# Mutating a nanobody against an isochorismatase-like protein

The target was an isochorismatase-like domain-containing protein from Halomonadaceae.

Target sequence: MSATALLLIDAQNSFTARDYWQAERYQAFVPPLRRLIDAAHAAAMPLVRILHAEPGGGTPFDPALGLVTPLLEFTDRAAVTFTKRVHNAFTDTGLEAWLREHGIRRVVICGIRTEQCCETTARMTPRPGGRDGVTFSARCGSS

Starting nanobody, numbered sequentially along the chain: DVQLVESGGGLVQPGGSLRLSCAASESSFSLYLMAWYRQGPGEQRELVAVINSFGGTKYADSVKGRFTISRDNAKNMVYLLMSNLRPEDTAVYYCNRGGRSPWGQGTQVTVSS

Co-folded model of the target and the binder:
Amino acid sequence: MSATALLLIDAQNSFTARDYWQAERYQAFVPPLRRLIDAAHAAAMPLVRILHAEPGGGTPFDPALGLVTPLLEFTDRAAVTFTKRVHNAFTDTGLEAWLREHGIRRVVICGIRTEQCCETTARMTPRPGGRDGVTFSARCGSS
Amino acid sequence: DVQLVESGGGLVQPGGSLRLSCAASESSFSLYLMAWYRQGPGEQRELVAVINSFGGTKYADSVKGRFTISRDNAKNMVYLLMSNLRPEDTAVYYCNRGGRSPWGQGTQVTVSS
Repeated sequence: MSATALLLIDAQNSFTARDYWQAERYQAFVPPLRRLIDAAHAAAMPLVRILHAEPGGGTPFDPALGLVTPLLEFTDRAAVTFTKRVHNAFTDTGLEAWLREHGIRRVVICGIRTEQCCETTARMTPRPGGRDGVTFSARCGSS
Repeated sequence: DVQLVESGGGLVQPGGSLRLSCAASESSFSLYLMAWYRQGPGEQRELVAVINSFGGTKYADSVKGRFTISRDNAKNMVYLLMSNLRPEDTAVYYCNRGGRSPWGQGTQVTVSS
């Protein structure tokens, strides 16, 4: 297993139901995101899926409504799937522990959420067991 | 918001077929994921099927192979073709945009001998 993981954040059906959903921009992001995921598979990089849930709200992000599920274009098998309730993927998830347990020292962050969500997660990614900070590149589908 | 009106429900025997329709008041719904939900007596509303703006579909396990969701964006319509119906499919069926309030009145499907 690679020391680098691909974090796929918020690539879920819930966003397609929001007023701000931009189908043409999503269409333009599908090919490059597909290529990134395929390259990660080819490099034996584990795919870590992170979904966002807001239970009890009666919104598209309420798991009871069935849309906290992978976007139909990105249903790849993930090594692990976490569910978060805030922008930061590390908050109240097992993500940090999972990364350490599997010797992951770098993450590549991608998804269709706003740049703010991807940036927040990147800034809080755990440091590897050395002086160097986490080095990664991100491609967010939110713009 | 888009106004959504469900129709096509009725009484049908086990093994029968029924086609539900969902009419939208505005064409903008073609940009969104549309869903059919159902709610049986005393049960919570459950997702049955979704269709996204690219025509991708997903079904609840309980209806896979029996139900087909489709859309006609030129007519602002979403359909649910239900085949091989069973008594447990009895419910009020709702067309909705991803769980957004308000919900329509729904259309009753009753599968009974």

All structures and outcomes described here are unverified predictions, computed rather than measured.

## Trial 1: Gly56 to Arg

Changing Gly56 to Arg in the binder's CDR2 was predicted to improve binding. Glycine, with no side chain, had only grazed the target's Leu72. Arginine lay against the target's Leu72 and Glu73 and formed a salt bridge with the glutamate, so both its length and its charge probably suited this loop. The binder's Arg100 also gained contact with the target's Ala17. This design became the template, the best so far and the basis for further mutation.

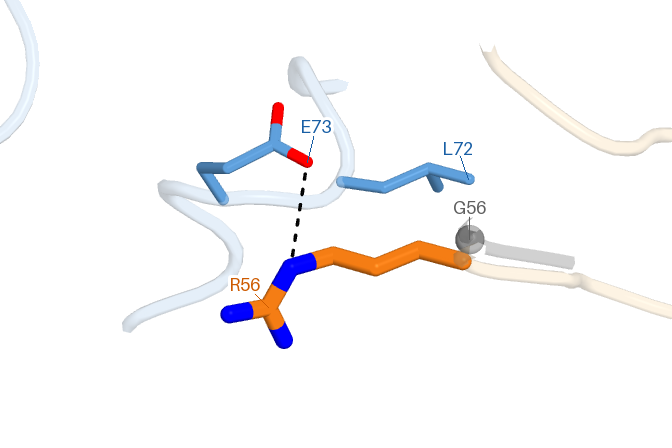
Gly56 to Arg beside the target's Leu72 and Glu73, with the old side chain gray, the new one orange and target residues blue. The close-ups each come from a single predicted structure, whose polar contacts are dashed; the text goes by what most predictions agree on, which may be fewer bonds.

## Trial 2: Asn52 to Leu

Asn52 to Leu, also in CDR2, ranked far worse and was discarded. Asparagine had rested on the target's Leu72 and hydrogen-bonded to Glu73. The mutant could not be placed reliably on the target. Leucine is similar in size but its side chain cannot hydrogen-bond, which suggests that the polar link mattered.

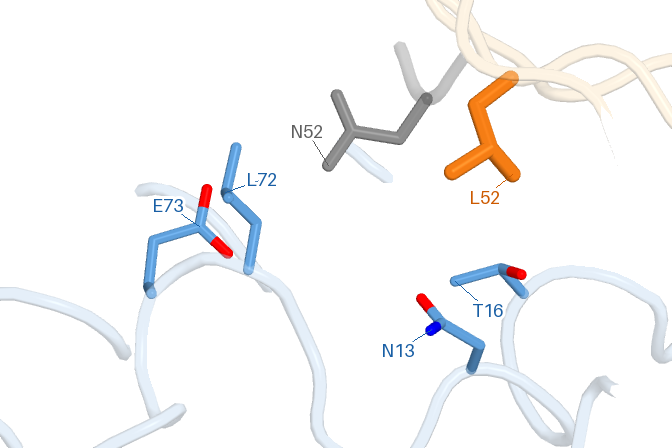
Asn52 to Leu with the target's Asn13, Thr16, Leu72 and Glu73.

## Trial 3: Leu31 to Lys and Phe54 to Leu

Together, Leu31 to Lys in CDR1 and Phe54 to Leu in CDR2 were predicted to be advantageous. Lysine kept the contact with the target's Ala23, and leucine touched the target's Tyr26, Gln27 and Glu73 just as phenylalanine had. The binder's Tyr32 newly met the target's Trp21. Such similar contacts did little to explain the gain, and neither mutation could be credited alone. Both entered the template.

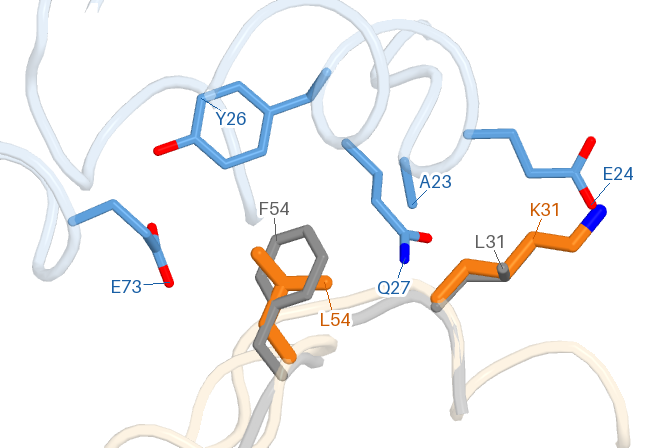
Leu31 to Lys and Phe54 to Leu with the target's Ala23, Glu24, Tyr26, Gln27 and Glu73.

## Trial 4: Tyr32 to Phe

In CDR1, Tyr32 to Phe was predicted to be tolerated, ranking about level with the template. Tyrosine had leaned on the target's Trp21, whereas phenylalanine only skimmed Thr16, Arg18, Asp19 and Trp21. Neither the hydroxyl group nor close contact with the tryptophan seemed essential. The template kept Tyr32.

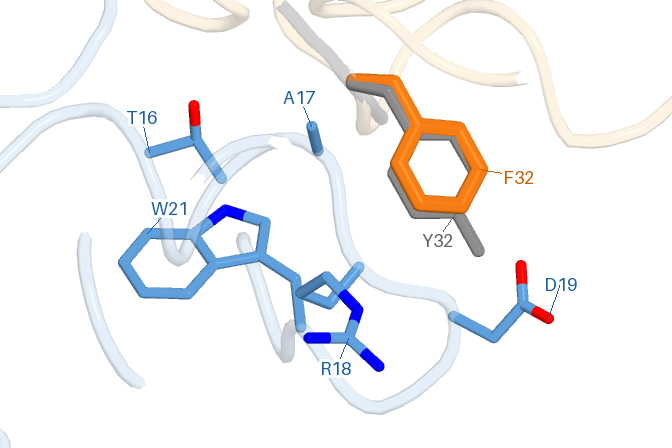
Tyr32 to Phe near the target's Thr16, Ala17, Arg18, Asp19 and Trp21.

## Trial 5: Leu54 to Pro

With Leu54 changed to Pro, the nanobody was predicted to bind far worse. Proline lost leucine's contact with the target's Tyr26 and hardly reached Gln27 or Glu73. Its short ring probably covered too little of this surface and may also have constrained the CDR2 backbone. Leu54 stayed.

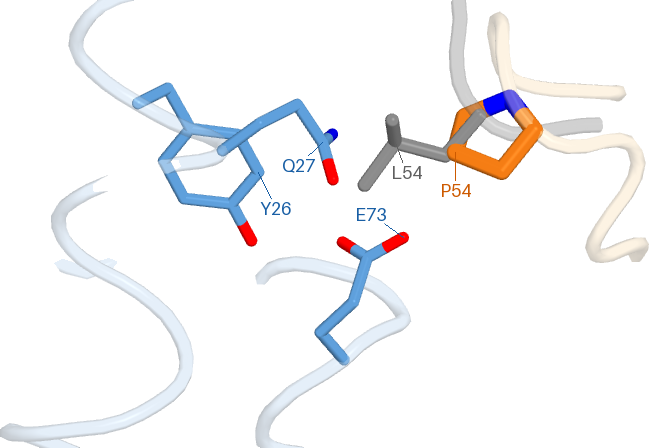
Leu54 to Pro facing the target's Tyr26, Gln27 and Glu73.

## Trial 6: Lys31 to Trp and Leu54 to Gln

The combination of Lys31 to Trp and Leu54 to Gln ranked far worse and was dropped. Despite its bulk, tryptophan simply kept lysine's contact with the target's Ala23. Glutamine held on to the target's Gln27 but lost Tyr26 and Glu73. A polar side chain at binder position 54 was a plausible cause, although the tryptophan could have contributed.

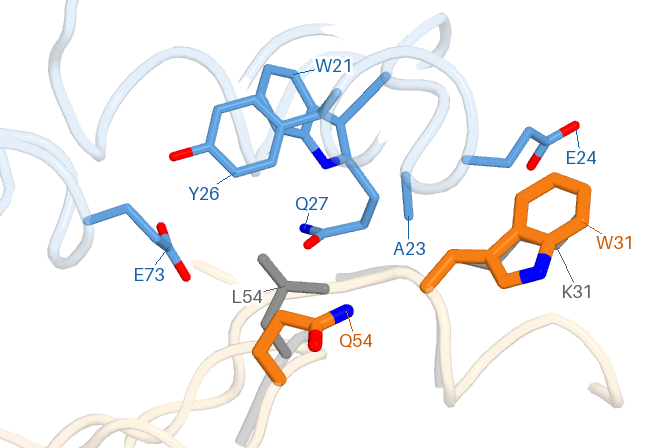
Lys31 to Trp and Leu54 to Gln with the target's Trp21, Ala23, Glu24, Tyr26, Gln27 and Glu73.

## Trial 7: Tyr32 to Lys and Gly98 to Glu

Pairing Tyr32 to Lys with Gly98 to Glu in CDR3 was expected to hurt binding greatly. Lysine gave up the contact with the target's Trp21. Glycine had sat lightly by the target's Ala17, Pro60 and Leu67; glutamate pressed on Ala17 and brought a negative charge near Asp19, where repulsion was likely.

The binder's Arg100 lost its salt bridge to that aspartate, and its framework residue Tyr37 stopped packing against the target's Leu65. A new salt bridge from the binder's Lys31 to the target's Glu24 evidently did not compensate. Neither mutation was kept.

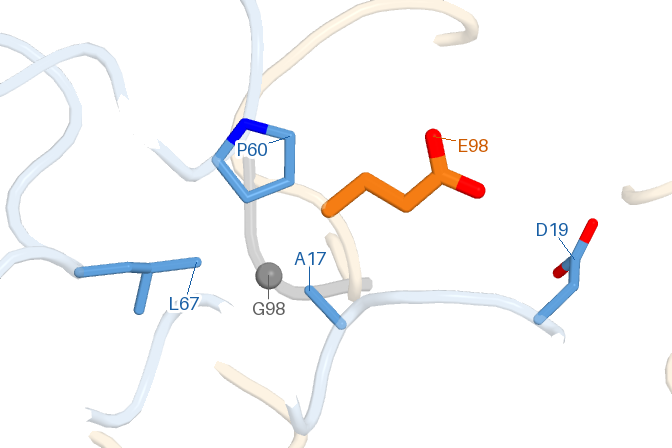
Gly98 to Glu among the target's Ala17, Asp19, Pro60 and Leu67.

## Trial 8: Tyr32 to Thr and Gly98 to Glu

Tyr32 to Thr with Gly98 to Glu also ranked far below the template and was set aside. No dependable binding geometry emerged, so the new contacts were unknown. The glutamate shared with the previous trial was a suspect, but both designs had also removed the aromatic ring at binder position 32.

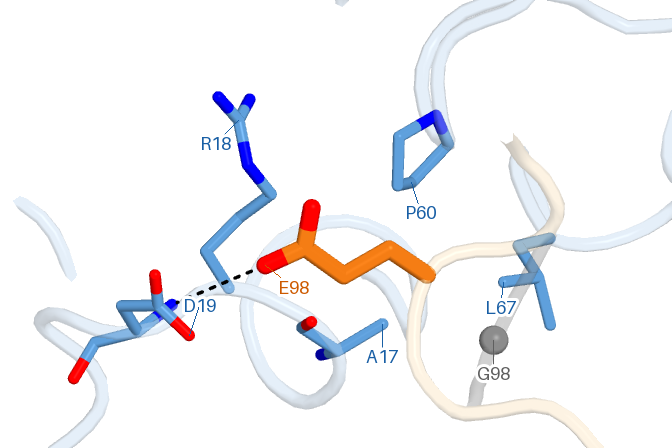
Gly98 to Glu with the target's Ala17, Arg18, Asp19, Pro60 and Leu67.

## Trial 9: Gly98 to Arg

On its own, Gly98 to Arg was predicted to be highly damaging. Arginine formed a salt bridge with the target's Asp19, but the binder's Arg100 lost its own, and Tyr37 again came away from the target's Leu65. Since opposite charges at position 98 were accompanied by the same losses, the likelier problem was limited room or a need for glycine's flexibility. The template retained Gly98.

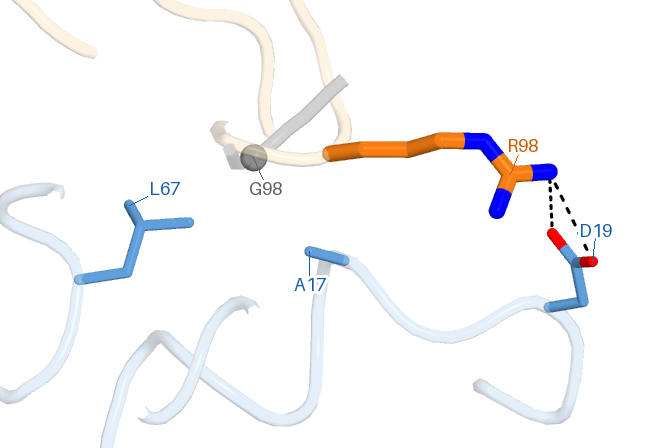
Gly98 to Arg beside the target's Ala17, Asp19 and Leu67.

## Trial 10: Arg100 to Met

The CDR3 mutation Arg100 to Met was predicted to bind better. It traded a salt bridge with the target's Asp19 for packing against Ala17, Arg18 and Pro60. The binder's Tyr32 shifted its contact from the target's Trp21 to Ala17, which the binder's Arg97 now touched more closely too.

Arg97 already paired with Asp19, so another positive charge may have been worth less than a flexible, nonpolar side chain against alanine and proline. Met100 joined the template.

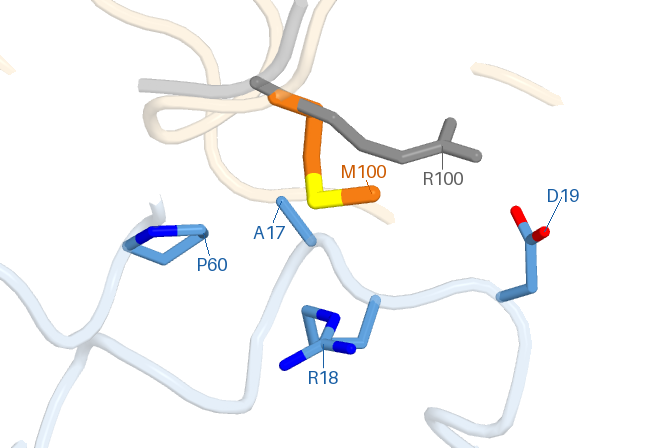
Arg100 to Met with the target's Ala17, Arg18, Asp19 and Pro60.

## Trial 11: Leu54 to Met

Leu54 to Met ranked about the same as the template. Methionine reproduced leucine's contacts with the target's Tyr26, Gln27 and Glu73, suggesting that the site accepted sizeable nonpolar side chains of different shapes. With no clear gain, leucine remained.

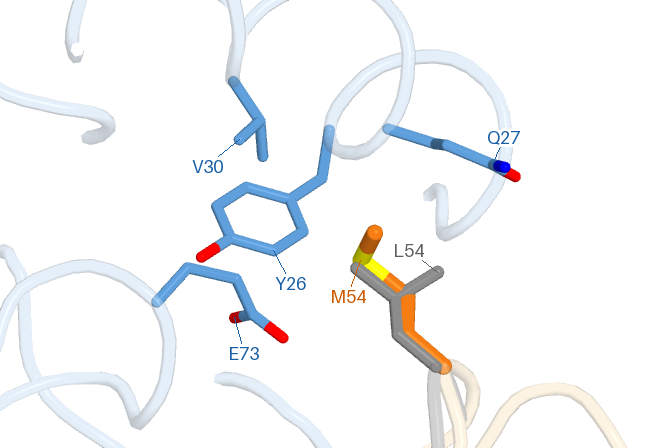
Leu54 to Met against the target's Tyr26, Gln27, Val30 and Glu73.

## Trial 12: Arg56 to Glu and Gly98 to Lys

A design carrying Arg56 to Glu and Gly98 to Lys was predicted to bind far worse and was rejected. Its position on the target was uncertain. Glutamate replaced the salt-bridge partner of the target's Glu73 with a like charge, while lysine put another long side chain in place of the CDR3 glycine. Either could have been responsible.

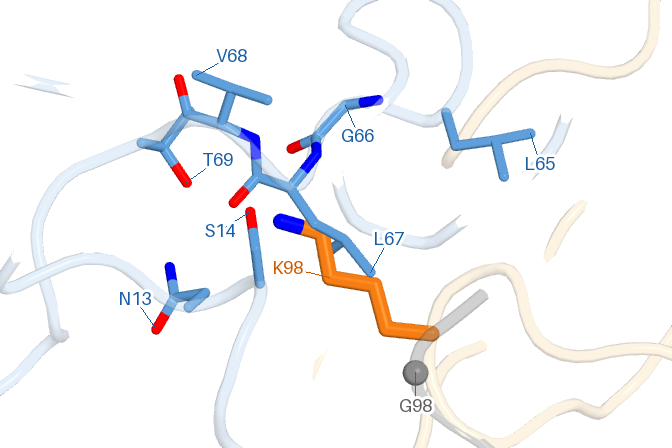
Gly98 to Lys, laid onto the earlier design's pose, with the target's Asn13, Ser14 and Leu65 through Thr69.

## Trial 13: Arg97 to Tyr

Replacing Arg97 with Tyr in CDR3 was expected to hurt badly. Arginine had packed against the target's Ala17, hydrogen-bonded to its backbone and formed a salt bridge with Asp19. Tyrosine merely brushed Ala17, and the backbone hydrogen bond between the binder's Leu33 and the target's Thr16 disappeared too. Arg97 appeared to anchor this region, and it was kept.

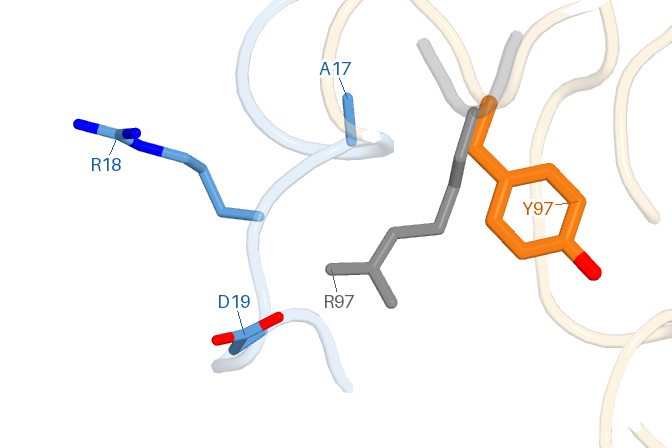
Arg97 to Tyr at the target's Ala17, Arg18 and Asp19.

## Trial 14: Tyr32 to Met and Arg56 to Tyr

Tyr32 to Met plus Arg56 to Tyr ranked far worse, leaving the template unchanged. Methionine lost the contact with the target's Ala17 and only grazed Thr16 and Asp19. Tyr56 still lay on the target's Leu72 and Glu73 but could not form the salt bridge.

The binder's Leu33 gained contact with the target's Leu67 but lost its backbone bond to Thr16, while the binder's Arg97 and Met100 loosened from the target's Ala17 and Arg18, respectively. These losses could not be assigned to one mutation.

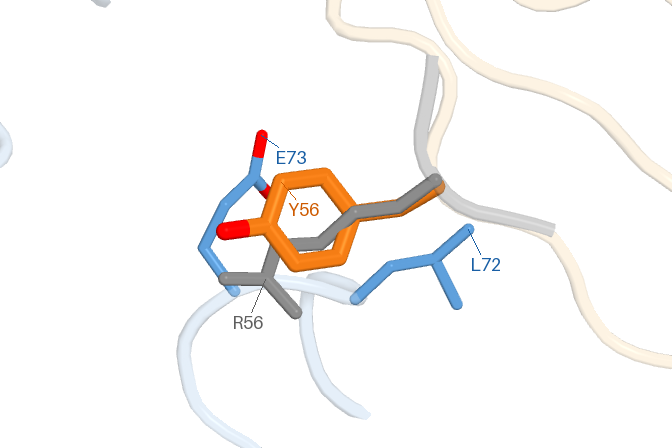
Arg56 to Tyr beside the target's Leu72 and Glu73.

## Trial 15: Arg97 to Asp

Arg97 to Asp was predicted to be very damaging and was not adopted. The model gave no trustworthy complex. Aspartate is much shorter than arginine and carries the same charge as the target's Asp19, so, like tyrosine, it probably could not replace the anchoring interactions.

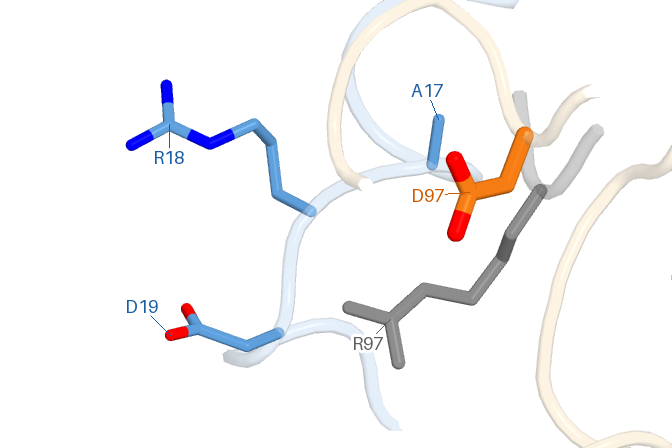
Arg97 to Asp with the target's Ala17, Arg18 and Asp19.

## Trial 16: Arg56 to Lys and Gly99 to Leu

Combining Arg56 to Lys with Gly99 to Leu in CDR3 ranked worse. Lysine kept the positive charge and the contact with the target's Leu72, yet no longer engaged Glu73. Leucine packed against the target's Thr59, Pro60, Leu65 and Leu67, which glycine had only skirted, and the binder's Tyr32 gained a hydrogen bond to the backbone of the target's Asp19.

However, the binder's Tyr37 and Arg97 lost their packing on the target's Leu65 and Ala17, respectively. The new contacts apparently did not repay the losses, and neither mutation was carried forward.

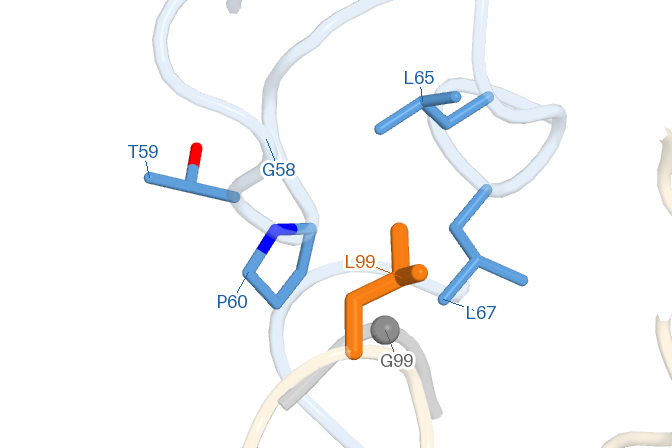
Gly99 to Leu among the target's Gly58, Thr59, Pro60, Leu65 and Leu67.

## Trial 17: Gly99 to Asp

The Gly99 to Asp mutant was predicted to bind far worse. Aspartate reached the target's Ala17 and Pro60 but sat near the like-charged Asp19. The binder's Arg97 and Met100 both lost packing on Ala17, and its Leu33 lost the backbone bond to the target's Thr16. Repulsion and crowding may both have played a part. Gly99 stayed.

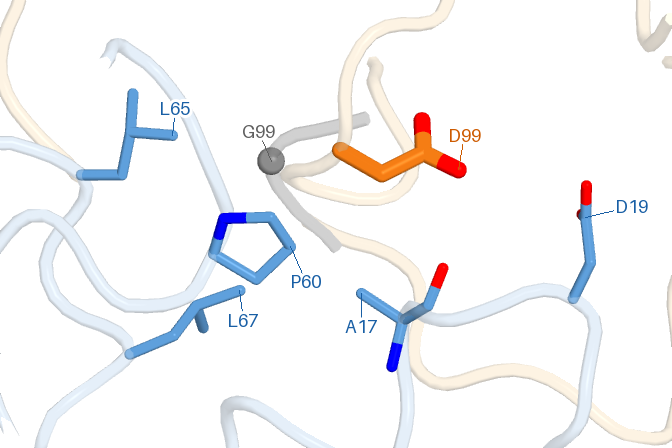
Gly99 to Asp with the target's Ala17, Asp19, Pro60, Leu65 and Leu67.

## Trial 18: Leu54 to Asn

Leu54 to Asn ranked far worse and was discarded. Leucine had covered the target's Tyr26, Gln27 and Glu73, whereas the mutant had no reliable placement. Because asparagine is close to leucine in size, the result pointed to a need for nonpolar character here.

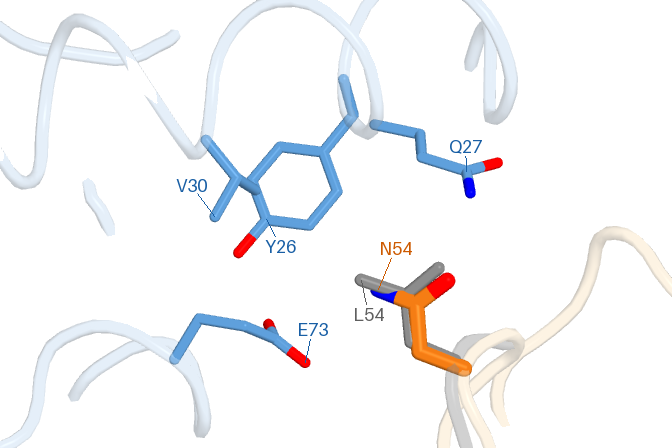
Leu54 to Asn, laid onto the earlier design's pose, with the target's Tyr26, Gln27, Val30 and Glu73.

## The final design

The best design was the template from trial 10, carrying Leu31 to Lys, Phe54 to Leu, Gly56 to Arg and Arg100 to Met. It ranked far better than the starting nanobody, and its interface was predicted with confidence.

Final sequence: DVQLVESGGGLVQPGGSLRLSCAASESSFSKYLMAWYRQGPGEQRELVAVINSLGRTKYADSVKGRFTISRDNAKNMVYLLMSNLRPEDTAVYYCNRGGMSPWGQGTQVTVSS

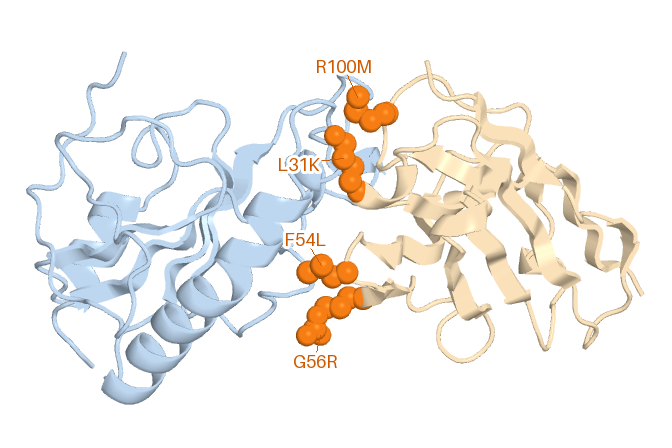
The final complex, with the target pale blue, the binder pale orange and the side chains that differ from the start as orange spheres.

## What this target wants from a binder

The predictions favored polar anchors at two acidic target residues, with nonpolar packing alongside. At the target's Asp19, the preferred partner was the binder's Arg97, which also held the backbone of Ala17. Nonpolar Met100 suited the target's Ala17, Arg18 and Pro60 better than another arginine. At the target's Leu72 and Glu73, the favored pair was a hydrogen-bonding Asn52 and a long, positive Arg56.

Binder position 54 did best with a sizeable nonpolar side chain, leucine or methionine, against the target's Tyr26 and Gln27. Position 32 accepted either tyrosine or phenylalanine; nonaromatic residues there were tried only alongside other mutations. The binder's Leu33, Tyr37, Leu47 and Lys58 were never varied, but supported the final interface at the target's Asn13 and Thr16, Leu65, Gly66 and Leu72, respectively.

The predictions argued against replacing Asn52 or Arg97, putting proline or a polar residue at binder position 54, and bringing negative charge near the target's Asp19. They also favored leaving the binder's Gly98 and Gly99 alone: wherever a replacement could be modelled reliably, its new contacts came with the loss of existing ones.